# Mutating a nanobody against TetR

The target is the regulatory protein TetR from Actinomycetes.

Target sequence: MSERAGWAAGGAGGEDGGVAEPIASESPRRRGRRRAGADTRGALLEAARAEFGERGFDGATVRRIAERAGVDAAMVNHWFGGKEQLFVAALDFPIDIATILDRVLPGPPEELGARIIRTFLGVWDATGGAPLGTLIRSVASHETAAGMMREFVGTALAQRLVRPVAPDRHELRAALCGSQIIGLGMIRYVLRLEPIASAGHDEVVSATAPTLQRYLTGPLD

Starting nanobody, numbered sequentially along the chain: QLQLVETGGGLVKPGGSLRLSCVVSGFDIGLSRMAWVRQAPGKELEWVSTISGIFGFTYYEDSVRGRFTISTDNAKNTLYLQMSSLKPEDTAVYYCARELFGFSGGAVFDGPWGQGTQVTVSS

The predicted pose of the binder on its target:
Amino acid sequence: MSERAGWAAGGAGGEDGGVAEPIASESPRRRGRRRAGADTRGALLEAARAEFGERGFDGATVRRIAERAGVDAAMVNHWFGGKEQLFVAALDFPIDIATILDRVLPGPPEELGARIIRTFLGVWDATGGAPLGTLIRSVASHETAAGMMREFVGTALAQRLVRPVAPDRHELRAALCGSQIIGLGMIRYVLRLEPIASAGHDEVVSATAPTLQRYLTGPLD
Amino acid sequence: QLQLVETGGGLVKPGGSLRLSCVVSGFDIGLSRMAWVRQAPGKELEWVSTISGIFGFTYYEDSVRGRFTISTDNAKNTLYLQMSSLKPEDTAVYYCARELFGFSGGAVFDGPWGQGTQVTVSS
Repeated sequence: MSERAGWAAGGAGGEDGGVAEPIASESPRRRGRRRAGADTRGALLEAARAEFGERGFDGATVRRIAERAGVDAAMVNHWFGGKEQLFVAALDFPIDIATILDRVLPGPPEELGARIIRTFLGVWDATGGAPLGTLIRSVASHETAAGMMREFVGTALAQRLVRPVAPDRHELRAALCGSQIIGLGMIRYVLRLEPIASAGHDEVVSATAPTLQRYLTGPLD
Repeated sequence: QLQLVETGGGLVKPGGSLRLSCVVSGFDIGLSRMAWVRQAPGKELEWVSTISGIFGFTYYEDSVRGRFTISTDNAKNTLYLQMSSLKPEDTAVYYCARELFGFSGGAVFDGPWGQGTQVTVSS
């Protein structure tokens, strides 16, 4: 089962008696990306999102997901532990909050609304709707998905994105921003309602960013 | 600057326990997907465990599930791996890293890489 990780309890005794490691080297050769060997989690997650998105939790099966991924069904247990853990991972893994924030935070605060919308559209189109689309489809029917959406709004939007620029009421402003982002996602990508579904990114950003910017930094009253 | 420092390894008998720590500076682990990976001599890098930064979900490679527990202390910006029921096959150098996840080839782990911490499980 997916577990919500807790923080380590203060005063855990594991620090006692150990010899501290030397400070890590600042050598440039310690940078860079590495792959784990025999790691097929990506293929499973991609297949899982597709099956869960098409058929829901109940309609999807581990066998069909594994077949779609081109791997043995035993690999689901190997990497994730079972169908429910795979479902949670399929919602969690595509949502890399730190990477999204790295794209959005740099720049003038008066243009933040435009950066948020452009980043949202860019990430969604680049991933075929996978990062947020599965989550949005699931929030009405699966409590774990609803919980993830609440954490996204309450932590990523409110504390990391909105609070630094908001003149007041940063939690309300984050919820208002969330309503617009989720609503845009629903209309454009889930319902595929025209004319929004086919509108170009520049047009959507131009039309929606001023409203988001008002919620971020402008008067609410 | 970004820095990851692993500590807590050592020599332990089969069945023993260790707690690894990874002190992070330069980014907020509460926003990051953080992982433990390990490498035994002559073997490829192996994924061990991952924790979702904001959501707090945890994931384990099958051979460690039920024996290892990943956790964070966001106030100390520190990642932990509590290892119990250690086996000789757990012998490796353990590293912490950010996990970047690609859709077409599995996870990629990003530096900066620390020196790691050696875990040796031997009679």

Every structure and binding effect here is a computational prediction, not a measurement.

## Step 1: S52→N + F103→Y

Predicted binding is reduced by S52→N + F103→Y relative to the template (the best design so far, here the starting nanobody). In CDR2, S52 hydrogen-bonds to target D92, while F103 in CDR3 rests against target P94 and T127. Both replacements add bulk, and tyrosine adds polarity, so either could disturb the fit. The variant has no reliable pose to distinguish them and is dropped.

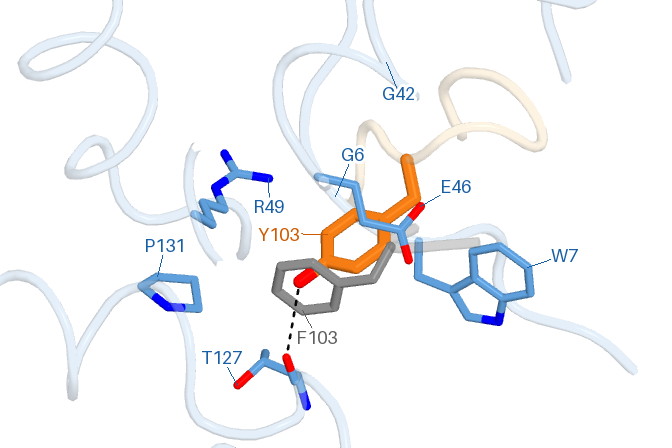
F103→Y near target E46, R49, T127 and P131, with the old side chain gray, the new one orange and target residues blue. The close-ups each come from a single predicted structure, whose polar contacts are dashed; the text counts only contacts that most of the models share.

## Step 2: E99→G

E99→G is predicted to be strongly deleterious, so E99 stays. This CDR3 glutamate forms a salt bridge with R41 on a target helix. Glycine removes the charge and loosens the backbone, and the variant cannot be placed confidently. Losing the ion pair is the likeliest cause.

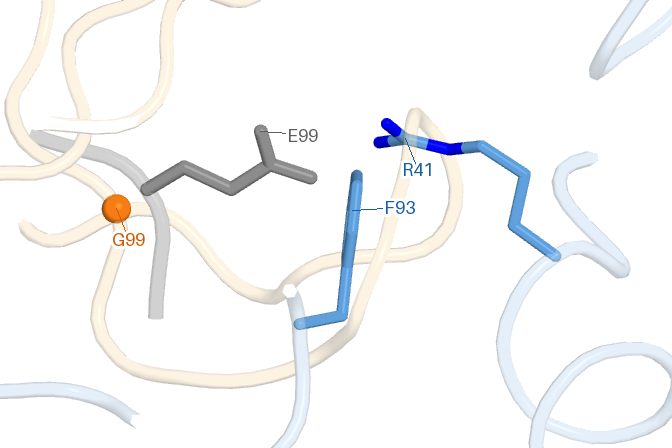
E99→G overlaid on the template's pose, with target R41 and F93.

## Step 3: F101→E + A107→D

With F101→E + A107→D, predicted binding is greatly reduced, and both CDR3 mutations are rejected. F101 covers target R41, G42, L45 and F93, and the A107 backbone hydrogen-bonds to target D39. No dependable pose emerges, but one carboxylate would plausibly face a largely nonpolar patch while the other approaches a like charge.

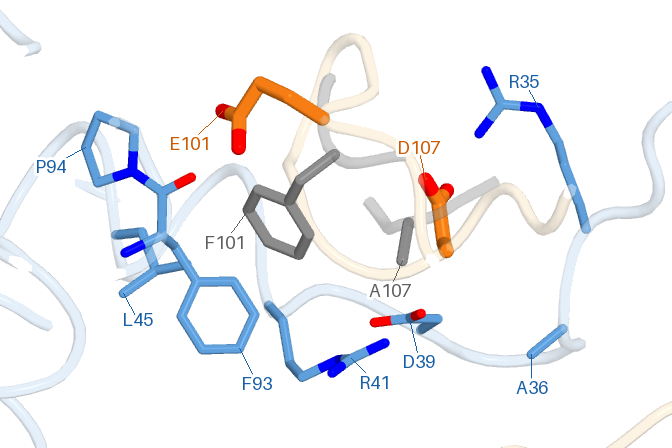
F101→E + A107→D overlaid on the template's pose, with target D39, R41, L45 and F93.

## Step 4: I54→T + T58→V

The CDR2 pair I54→T + T58→V is predicted to be highly deleterious. I54 nestles among target I97, E151, T155 and A156, whereas T58 makes no lasting contact. A smaller, polar threonine probably fills that helical surface poorly, although the pose is uncertain and T58→V could contribute. The template stands.

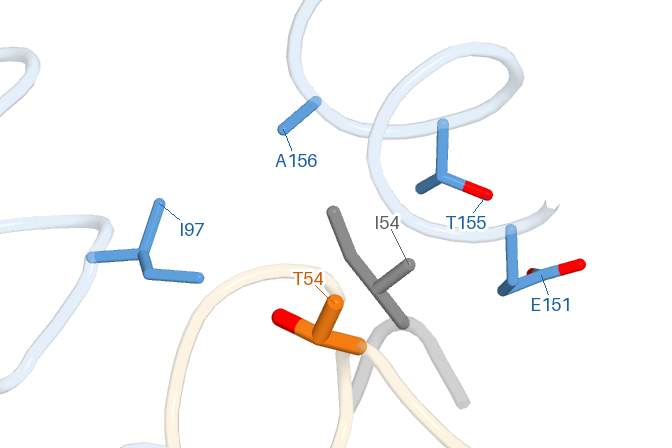
I54→T with target I97, E151, T155 and A156.

## Step 5: G56→D + F57→S

Predicted binding is sharply reduced by G56→D + F57→S, also in CDR2. F57 lies against target V88 and M148, a hydrophobic contact that serine could hardly reproduce. G56 has no steady partner, but replacing a glycine may strain the loop. The variant finds no convincing placement and is set aside.

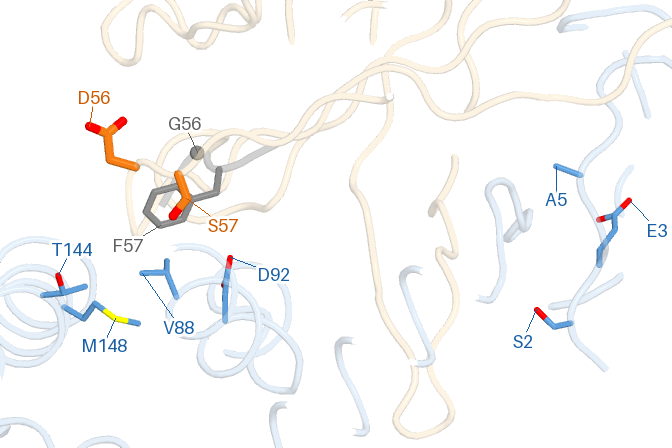
G56→D + F57→S near target V88, D92, T144 and M148.

## Step 6: F55→V + Y59→R

F55→V + Y59→R is predicted to be very deleterious and is discarded. F55 contacts target M148 and E151, while Y59 leans on target A89 and F93 and hydrogen-bonds to D92. Removing both CDR2 rings presumably costs much of that packing, though there is no trustworthy pose to confirm it.

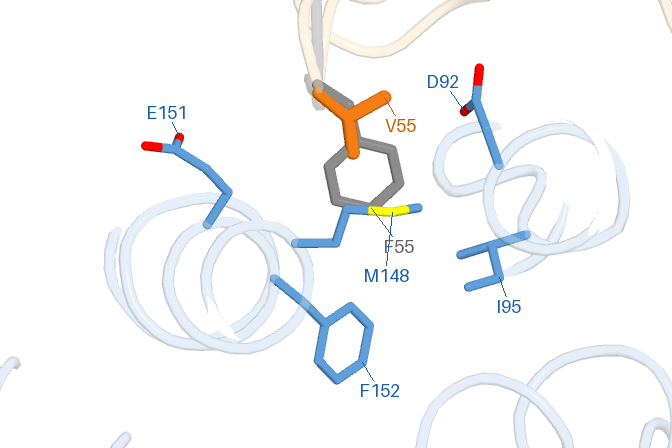
F55→V overlaid on the template's pose, with target M148, E151 and F152.

## Step 7: S104→R

Predicted binding is improved by S104→R, which enters the template. This CDR3 serine has no stable target contact, whereas the arginine just reaches target E46 and the nanobody shifts position. Charge attraction may help, but so light a contact does not fully explain the gain.

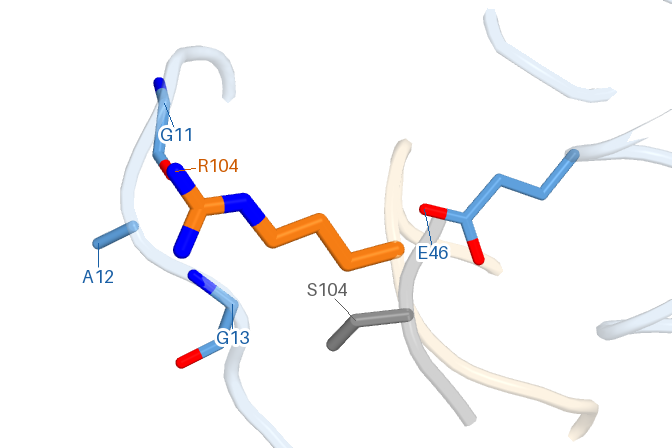
S104→R with target G11, A12, G13 and E46.

## Step 8: F101→N + V108→I

Against the new template, F101→N + V108→I is predicted to be deleterious and is not kept. N101 gives up the ring's contacts with target R41, G42, L45 and F93 and only grazes P94. I108 retains valine's contacts with target R33 and R35 but loses W7.

In the shifted pose, binder G105 and A107 gain backbone hydrogen bonds to target R35 and A36, while framework E44 and R65 lose target G37 and N77. The lost aromatic packing may outweigh those gains.

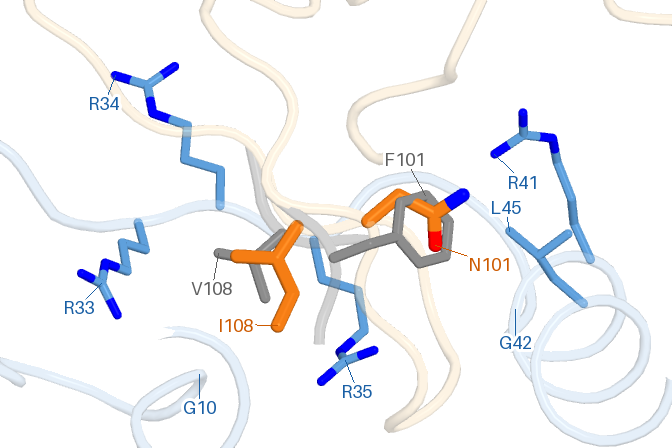
F101→N + V108→I with target R33, R35, R41, G42 and L45.

## Step 9: A107→I + F109→L

For A107→I + F109→L in CDR3, predicted binding is reduced, so the template holds. A107 lightly touches target R34, R35, D39 and R41, while I107 brushes only R41. F109 pairs its backbone with target R34 and rests on A36, but L109 holds neither.

As the pose moves, framework E44 and L45 release target G37, and binder R33 loses its hydrogen bond to target F93 and approaches the like-charged R41. Both a looser grip on the target loop and repulsion could contribute.

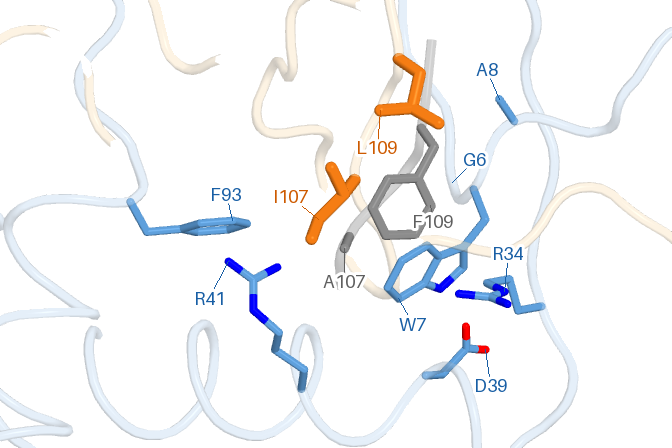
A107→I + F109→L near target R34, D39, R41 and F93.

## Step 10: I54→Q

I54→Q is predicted to be strongly deleterious, and isoleucine is retained. Glutamine brings a flexible, polar amide to the site formed by target I97, E151, T155 and A156, and no reliable pose results. This single mutation supports the inference from step 4 that the site prefers a hydrophobic side chain.

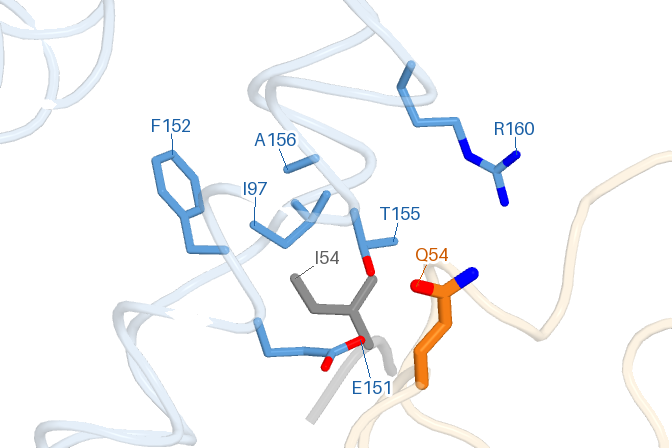
I54→Q overlaid on the template's pose, with target I97, E151, T155 and A156.

## Step 11: F101→N

With F101→N alone, predicted binding is greatly reduced, and the template keeps F101. Asparagine contacts target P94 in place of R41, G42, L45 and F93. The nanobody shifts, separating its R33 from target F93 and its E44 from target G37. In this template, the ring appears necessary to cover that patch. The milder loss in step 8 suggests that V108→I partly compensates.

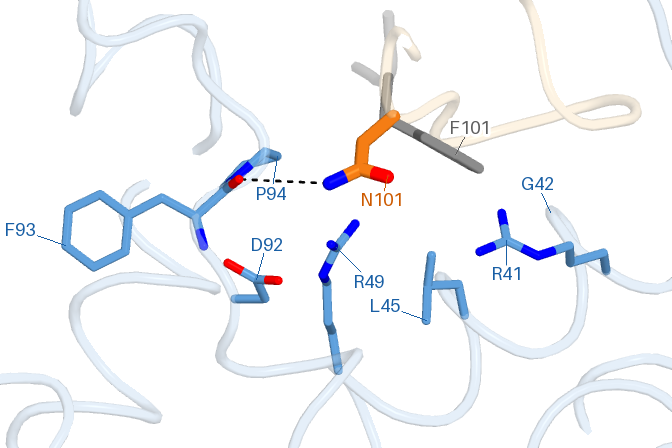
F101→N with target R41, G42, L45, F93 and P94.

## Step 12: L100→I + A107→Q

Together, L100→I + A107→Q are predicted to be highly deleterious, and neither is adopted. L100 lies along target R33, and A107 sits lightly against target R34, R35, D39 and R41. Branching nearer the backbone or adding a long polar side chain might distort CDR3, but without a credible pose the cause remains open.

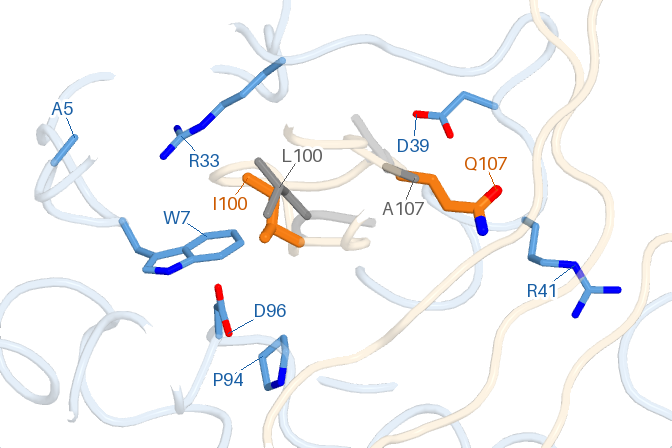
L100→I + A107→Q near target R33, D39, R41 and P94.

## Step 13: G106→Y

Predicted binding is severely reduced by G106→Y, so glycine stays. G106 only skims target R35 and G42, and the variant's placement is unresolved. There may be no room for a ring, or CDR3 may need a backbone conformation that favors glycine.

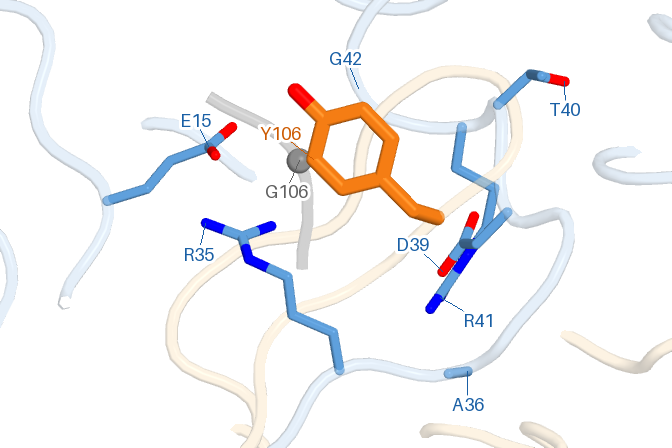
G106→Y overlaid on the template's pose, with target R35, D39 and G42.

## Step 14: G105→A + G111→E

G105→A + G111→E is predicted to be strongly deleterious and is dropped. These CDR3 glycines make only glancing contact, G105 with target G42 and G111 with target G32, which does not explain so large a loss. Altered loop geometry is possible, though the variant yields no dependable pose.

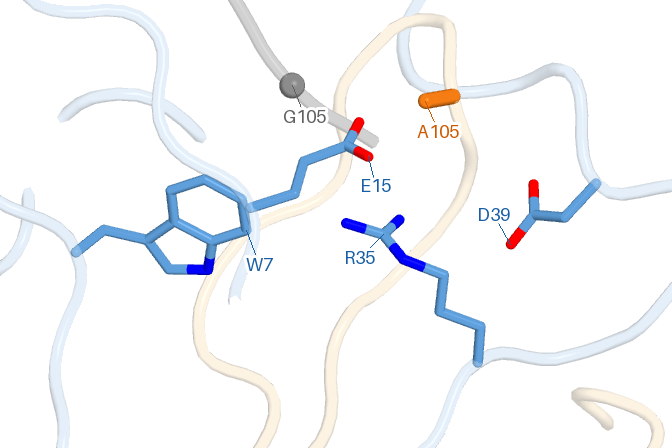
G105→A overlaid on the template's pose, with target W7, E15, R35 and D39.

## Step 15: F101→W + F109→Q

Predicted binding is reduced with F101→W + F109→Q, leaving the template as it is. W101 keeps target L45 but trades R41, G42 and F93 for A89 and P94. Q109 preserves the backbone pairing with target R34 and replaces packing against A36 with a hydrogen bond to its backbone.

In the altered pose, framework V37 and L45 reach target A36, but binder L31, R33 and E44 lose packing against target L101, F93 and G37, respectively. The new contacts apparently fail to repay those losses.

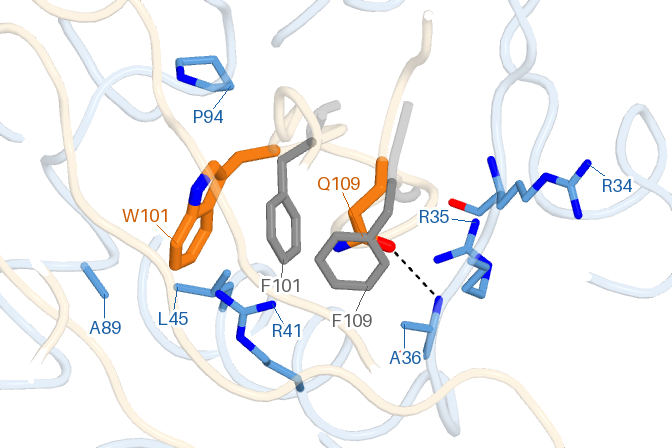
F101→W + F109→Q with target R34, A36, L45, A89 and P94.

## Step 16: F57→Y + A107→I

F57→Y + A107→I is predicted to be beneficial, and both join R104 in the template. Where alanine makes only faint contacts, I107 settles against target R41, G42 and L45, with a backbone hydrogen bond to D39. Y57 keeps target V88 but loses D92, T144 and M148.

The pose adjusts so that, in CDR1, L31 gains target I97 and A156 and S32 hydrogen-bonds to target D96. Binder R33 and I54 lose packing against target F93 and T155, and binder Y59 loses its bond to target D92. Better helix coverage by I107 is a plausible explanation, but it is not isolated, and the same mutation fares differently alongside F109→L in step 9.

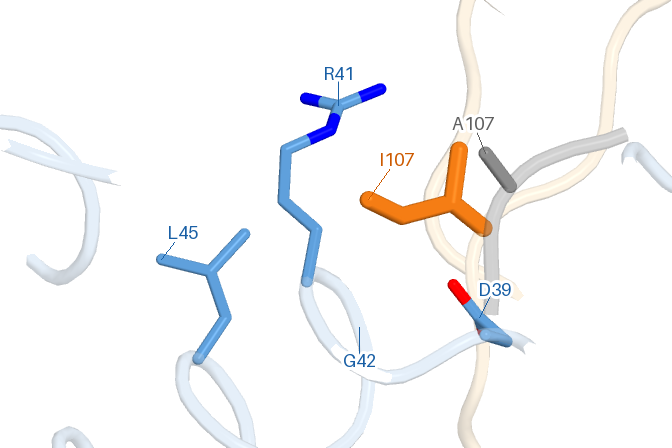
A107→I with target D39, R41, G42 and L45.

## Step 17: F101→N + G102→L

With F101→N + G102→L, predicted binding is improved, and both are carried forward. In this template F101 contacts only target L45 and P94. N101 keeps L45, and its backbone hydrogen-bonds to target R49, as does that of L102, where glycine has no steady contact. The shifted pose brings binder Y59 against target F80 and binder F103 against target A130, while framework D62 hydrogen-bonds to target H78.

Why the contrast with steps 8 and 11? Binder I107 now covers much of the ring's former patch, which may make F101 dispensable. G102→L could also be responsible, since it is never tried alone.

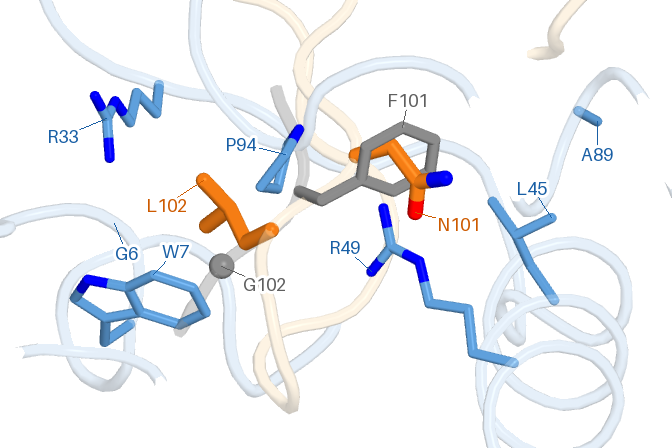
F101→N + G102→L with target L45, R49, A89 and P94.

## The final design

The best design carries F57→Y + F101→N + G102→L + S104→R + A107→I. Predicted binding is greatly improved over the start, and the interface is modelled with confidence.

Final sequence: QLQLVETGGGLVKPGGSLRLSCVVSGFDIGLSRMAWVRQAPGKELEWVSTISGIFGYTYYEDSVRGRFTISTDNAKNTLYLQMSSLKPEDTAVYYCARELNLFRGGIVFDGPWGQGTQVTVSS

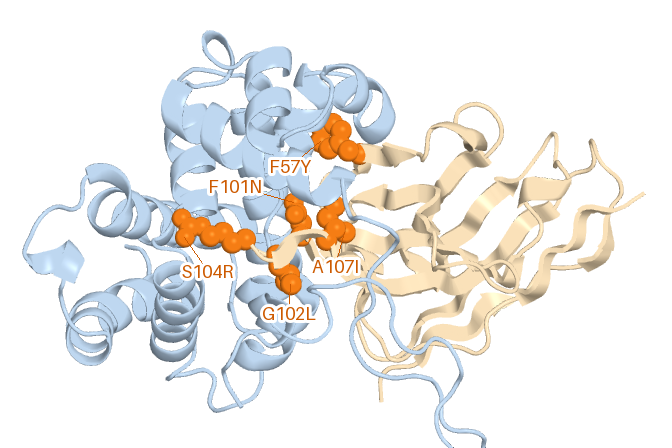
The final complex, with the target pale blue, the binder pale orange and side chains that differ from the start as orange spheres.

## What TetR wants from a binder

Along the target helix spanning R41 to R49, the predictions favor an acidic side chain at binder position 99 to pair with target R41. They also favor hydrophobic cover over target R41, G42 and L45, supplied first by F101 and later by I107. Arginine at binder position 104 is beneficial in the models, and the best design offers backbone hydrogen bonds to target R49.

In CDR2, the predictions favor a hydrophobic I54 against target I97 and its neighbors. Paired mutations suggest, less firmly, keeping aromatics at 55, 57 and 59 and a small hydrogen-bonding residue at 52. The target's arginine-rich loop, R30 to R35, is held by packing and backbone hydrogen bonds from binder residues including L100, V108, F109 and W113. In CDR1, D28 and R33 form salt bridges with target R160 and D92, though neither is tested by mutation.

The models argue against polar residues at binder position 54, removing the charge at 99, acids at 101 and 107 together, and bulk at G106. Replacing G105 and G111 together is also disfavored. Giving up F101 looks costly unless another side chain covers its patch, so each mutation needs judging in the template that will carry it.